The binder in this story covers a mostly helical surface of the copper-sensing transcriptional repressor CsoR. Leucines, isoleucines, a methionine and aromatic residues form a greasy stretch there, bordered by charged side chains. The binder is a helical miniprotein of 88 residues.

Target sequence: MEMEKKKCACCGSGNKDRKLSARNDRDDLIKRLKRIEGQVKGIQNMIEDERYCIDILVQISAAKAAIDRVGKIILENHIKGCITESIKYESQDESDELIEELMKNIYKFLK

Starting binder: GLSIDEIYKTAEKVAEKLKERDPWLPNLIIDAIVDLYKEQFRNAGSNKERKHKAIMILKVAMIFAKKTDPERYRELKKLRREAKEIAN

Predicted starting complex, target first:
Amino acid sequence: MEMEKKKCACCGSGNKDRKLSARNDRDDLIKRLKRIEGQVKGIQNMIEDERYCIDILVQISAAKAAIDRVGKIILENHIKGCITESIKYESQDESDELIEELMKNIYKFLK
Amino acid sequence: GLSIDEIYKTAEKVAEKLKERDPWLPNLIIDAIVDLYKEQFRNAGSNKERKHKAIMILKVAMIFAKKTDPERYRELKKLRREAKEIAN
């Protein structure tokens, strides 16, 4: 996804430009992902060392939780950005549009 | 703003569309809504109306959880009941 104009980073300048919300701390997100990369490499080493199955599964679960946290941050900031910028999204999946509409309406209701 | 009933109707549509898919996204939505509830309930202080609005949003998470995670649904139902007692 690329910037086209100097408009909102959440959706760019038009119907087809979509970007990661500028509300995200990109350096923090990348740092979190680098930590997850290390966790995955650790799991690779555990498998090569033929470590006990349950120990490996615990580490897989931890990596999964860390990935979920990154996804949650991105989702929350995306929706908050759309609300504050009154942004229209283009999507190939109707459910994506409904999710965005739902969250925008929740934030409006709470204000 | 939109009425809460319209929000619930939209949530039912989204939850229905997602029930046949990987539960990762519904669970992420639940997590986001619960966090939003906690922030809003805490920030409401003594304002009962704002607390009740936050509590109404928990039902959105329950709508998703009912289809994907029955144990979490029961936990959310209990949380909402307890929050209502505190807010009243």

At the start, the binder's first helix runs along target residues from E94 to F109. Its second helix reaches target D68, K72 and L75 as well as I99, M103 and L110, and its third rests on target L102, I106, F109 and L110.

Each mutant is built from the working design, meaning the best one so far, and compared with it. All structures, gains, losses and ties here are computed estimates, not measurements.

## Mutant 1: I33->R, D35->H

Predicted binding with I33->R and D35->H worsens. In the second helix, I33 lies against target M103, and D35 forms a salt bridge with target K72. The mutant has no reliable modelled placement. A charge beside methionine or the loss of the acidic partner for lysine could each be responsible. The starting design stays.

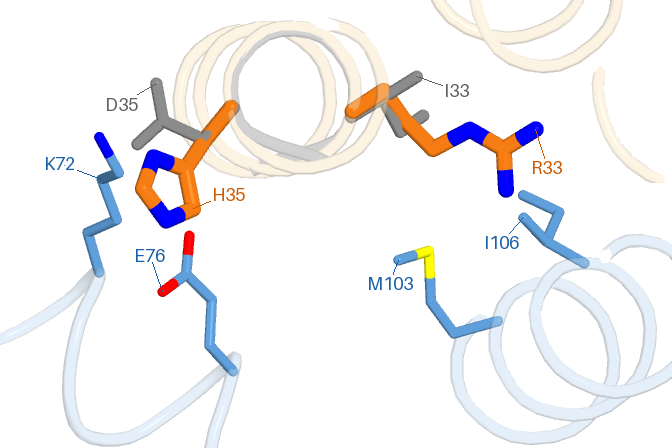
I33->R and D35->H are overlaid on the earlier pose, with old side chains in gray, new ones in orange, and target K72, E76, M103 and I106 in blue. Dashes in these pictures mark polar contacts in a single prediction; a bond that most other predictions lack is treated as absent in the text.

## Mutant 2: A32->I, T68->I

With A32->I and T68->I, the binder ends up binding better in the prediction. A32, in the second helix, has no lasting contact, whereas isoleucine reaches target K72, L75 and E76. Binder position 68, in the third helix, stays off the target either way. Extra hydrophobic packing at 32 is a plausible explanation, though the mutations are not tested separately. Both are carried forward.

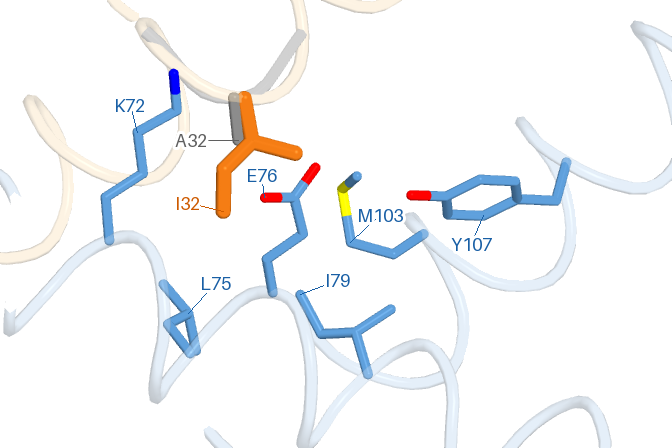
A32->I is shown with target K72, L75, E76 and their neighbours.

## Mutant 3: Q40->W

Relative to the working design, Q40->W is predicted to bind about the same. This second-helix glutamine rests on target L110. Tryptophan keeps that contact and adds target K111, the last residue of the chain, where extra coverage seems to be worth little. Q40 stays.

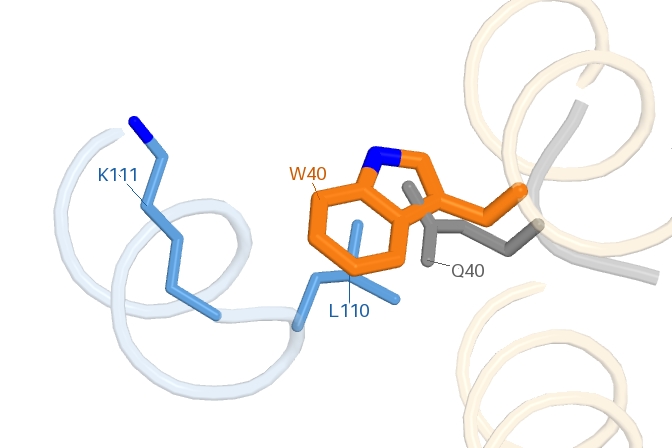
Q40->W is shown beside target L110 and K111.

## Mutant 4: L18->Y

The binder is changed by L18->Y, and what follows is a large predicted loss of binding. L18, in the first helix, only grazes target S95 and I99, yet the tyrosine version cannot be placed with confidence. There may be too little room for a rigid ring with a polar tip. Leucine is retained.

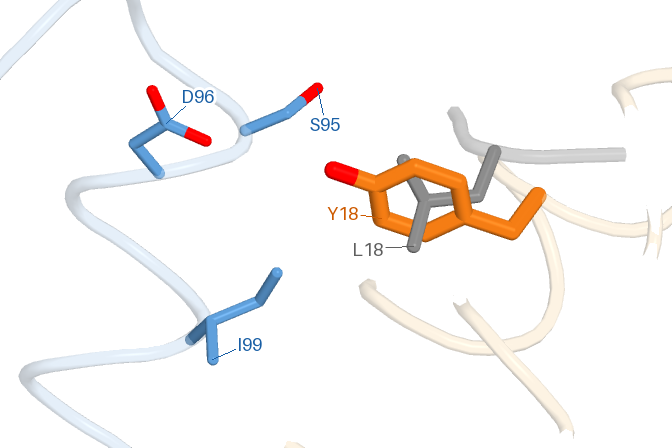
L18->Y is shown near target S95, D96 and I99.

## Mutant 5: V14->A, I29->L, K53->Q

Together, V14->A, I29->L and K53->Q push computed binding upward. In the first helix, V14 sits on target L98 and I99, while alanine just brushes L98. In the second, L29 keeps the contact with target I99 and adds M103. In the third, Q53 stays against target F109 but lacks the lysine's hydrogen bond to its backbone.

Binder T10, K13 and L18 also pick up target E101, L98 and S95 respectively, as K17 leaves L98. The first helix may be settling differently, but no single mutation can take the credit. All three are kept.

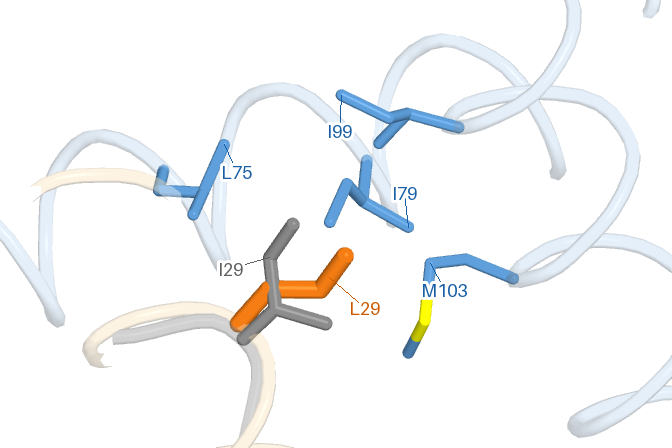
I29->L is shown among target L75, I79, I99 and M103.

## Mutant 6: P26->G

Modelled binding with P26->G improves. Neither residue at this second-helix position holds a contact with the target, so the effect looks indirect. Binder A14 and K17 now lie against target L98 and R21 against target D93, while I33 loses target I106. Removing a rigid proline may let the helices adjust. Glycine joins the working design.

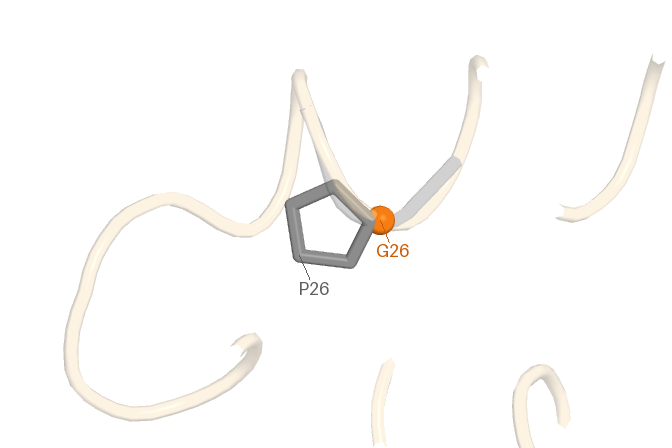
P26->G is shown with no target residue near enough to draw.

## Mutant 7: Q53->K, R72->K

As for Q53->K and R72->K, the binder is expected to bind about as well as before. K53 regains the hydrogen bond to the backbone of target F109. Binder position 72, in the fourth helix, makes no steady contact with either side chain. Neither mutation is adopted.

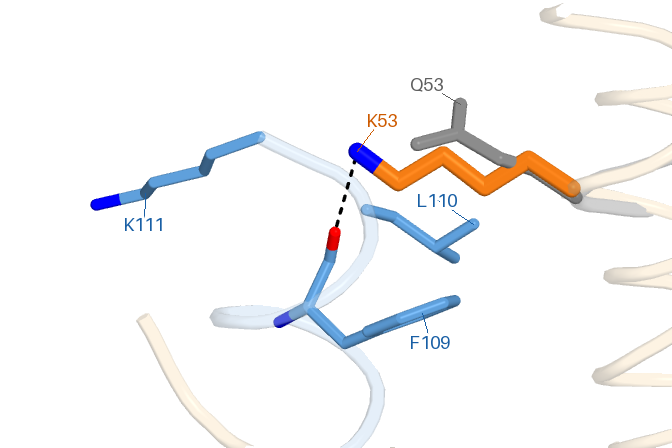
Q53->K is shown with target F109, L110 and K111.

## Mutant 8: Q53->K

Compared with the working design, Q53->K alone is predicted to bind about the same. Both residues lean on target F109, and lysine again adds the backbone hydrogen bond. That bond may merely replace one with water, leaving no net benefit. Q53 stays.

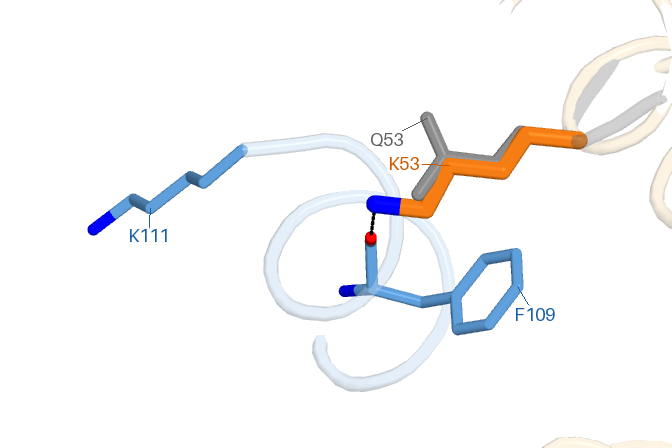
Q53->K is shown next to target F109 and K111.

## Mutant 9: I32->Y, I68->S

The binder takes on I32->Y and I68->S, and weaker predicted binding follows. I32 covers target K72, L75 and E76. Tyrosine keeps E76, reaches target I79 and M103, and hydrogen bonds to target Y107, while binder L29 gains target L75. Binder position 68 remains off the interface.

The new contacts may not make up for isoleucine's fit against K72 and L75, or serine may unsettle the binder's own helix. Both mutations are dropped.

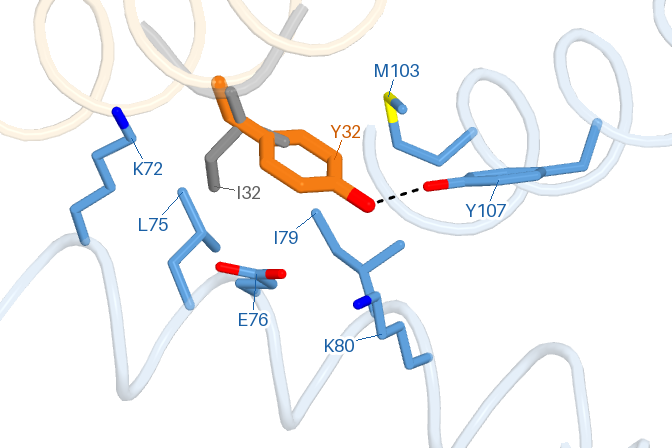
I32->Y is shown among target residues including K72, L75, E76, I79, M103 and Y107.

## Mutant 10: L28->I, I57->V

Basically, L28->I and I57->V push predicted binding downward. Position 28, in the second helix, keeps target D68 and K72 but trades G71 for L75. In the third helix, the smaller V57 still meets target I106, F109 and L110. Binder W24 gains packing on target D68, while A14 and K17 lose target L98. Even these conservative swaps seem able to shift the fit, and neither is kept.

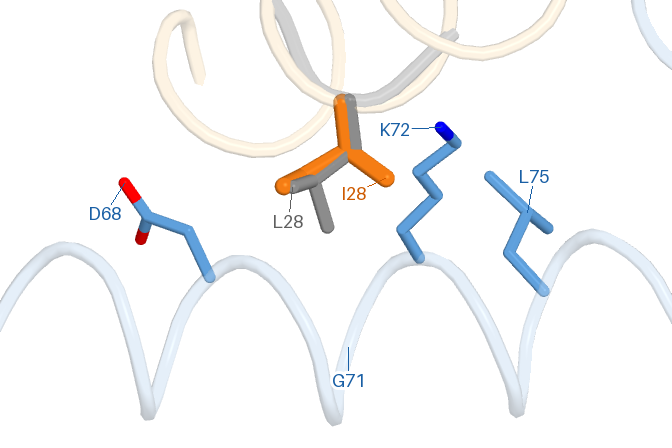
L28->I is shown with target D68, G71, K72 and L75.

## Mutant 11: F64->M, K84->E

Computed binding with F64->M and K84->E improves. F64, in the third helix, presses on target L102, which methionine hardly reaches. Position 84, in the fourth helix, has no stable contact before or after.

These local contacts do not explain the gain, but shifts elsewhere might. Binder I33 recovers target I106, and Q53 gains target L110 and a hydrogen bond to the F109 backbone, although L28 loses target D68 and V60 loses target I106. Both mutations enter the working design.

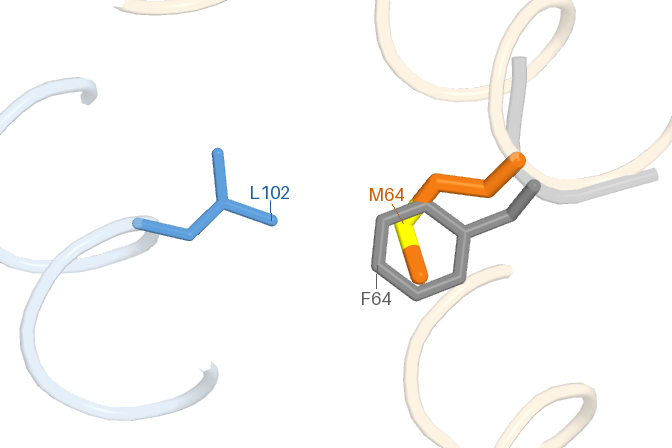
F64->M is shown beside target L102.

## Mutant 12: I32->A, Q53->K

With I32->A and Q53->K, the binder ends up binding far worse in the model. Alanine gives up the packing on target K72 and L75 and only skims E76. K53 keeps the interactions with target F109 but loses L110. Since Q53->K is neutral in mutant 8, suspicion falls on position 32, though the working design has changed since that test. Both reversions are discarded.

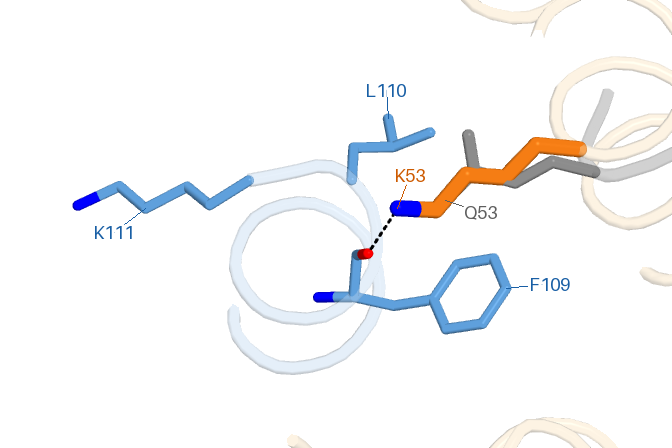
Q53->K is shown near target F109, L110 and K111.

## Mutant 13: K17->F, W24->N, L28->Y

Relative to the working design, the mutant with K17->F, W24->N and L28->Y is expected to bind far worse. F17 lies along target E94, S95 and L98 but cannot form the lysine's salt bridge with E94. In the second helix, N24 loses tryptophan's hydrogen bond to target D68 and its contact with G71. Y28 keeps target G71 and K72 and adds D68.

Binder L25 gains target L75 and I99, but L18 and R21 let go of target S95, and R21 stops packing against target D93. New packing apparently fails to replace the lost polar links. The working design stands.

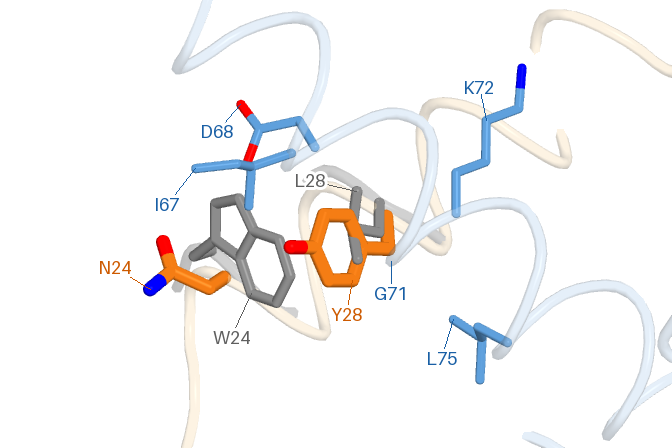
L28->Y and W24->N are shown with target I67, D68, G71, K72 and L75.

## Mutant 14: L18->Q, I32->D

The binder is changed by L18->Q and I32->D, and predicted binding falls sharply. In the working design, L18 rests on target S95 and I99, and I32 on target K72, L75 and E76. No trustworthy arrangement emerges for the mutant. Both mutations put polar groups where hydrocarbon packs, and aspartate may also repel target E76. Neither is retained.

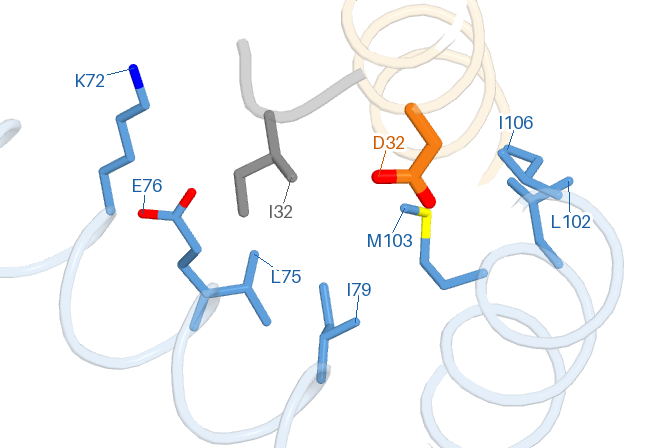
I32->D is overlaid on the earlier pose, near target K72, L75, E76 and I79.

## Mutant 15: L18->M, I33->M

L18->M and I33->M push modelled binding far downward. M18 loses the leucine's hold on target S95 and I99. M33 only brushes target M103, where isoleucine sits against both M103 and I106. Binder I7 also loses target I106, and Q53 loses target L110 and its hydrogen bond to F109. Methionine is hydrophobic too, so shape probably matters at one or both sites. L18 and I33 stay.

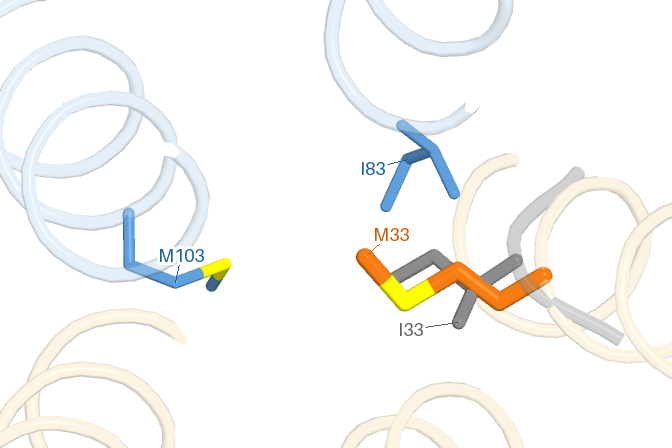
I33->M is shown near target I83 and M103, with the old binder overlaid on the new pose.

## Mutant 16: A14->S, I32->K, V60->L

Predicted binding with A14->S, I32->K and V60->L worsens greatly. Beforehand, A14 lightly touches target L98 and L102, I32 covers target K72, L75 and E76, and V60, in the third helix, meets target L102. The mutant's placement is too uncertain to read. A charge against L75, crowding at L102 or a hydroxyl near L98 could each contribute. None is kept.

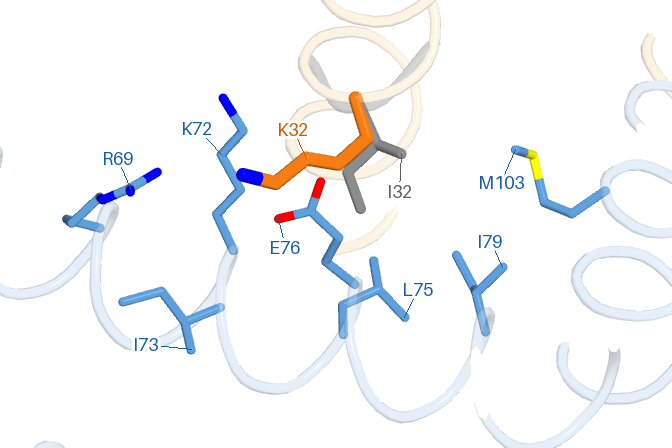
I32->K is overlaid on the earlier pose, near target R69, K72, L75 and E76.

## What this target wants

The best design overall is mutant 11, which is predicted to bind far better than the start and has a confidently modelled interface. It carries V14->A, P26->G, I29->L, A32->I, K53->Q, F64->M, T68->I and K84->E.

Final binder: GLSIDEIYKTAEKAAEKLKERDPWLGNLLIDIIVDLYKEQFRNAGSNKERKHQAIMILKVAMIMAKKIDPERYRELKKLRREAEEIAN

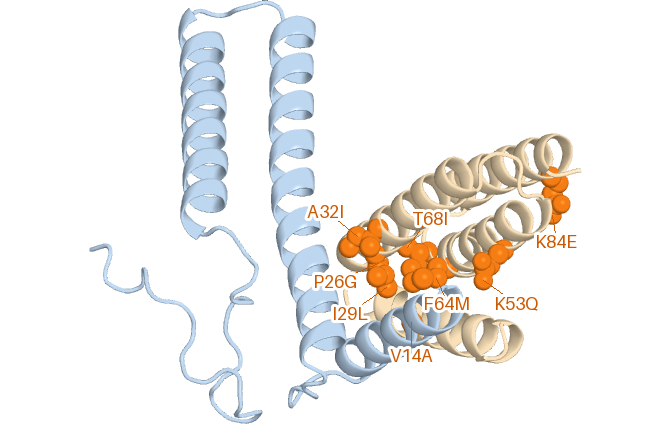
The final complex has the target in pale blue and the binder in pale orange, with side chains that differ from the start as orange spheres.

The predictions favor a closely fitted hydrophobic middle. That means binder I32 against target K72, L75 and E76, L18 on target S95 and I99, and L29 and I33 around target M103. Binder I7 and I57 cover target I106 and F109. At the rim, the favored design keeps polar links from binder to target: K17 to E94, R21 to S95 and D96, W24 to D68, and D35 to K72.

Glycine is favored over proline at binder position 26, even without a direct contact. Position 40 accepts glutamine or tryptophan, and position 53 accepts glutamine or lysine when changed alone.

The predictions argue against replacing binder L18, I32 or I33, especially with charged or aromatic residues, and against trading the rim's polar links for bulk. Most of that evidence comes from combined mutations, with only L18->Y isolated, but it consistently favors medium-sized, branched hydrophobic side chains at those three positions.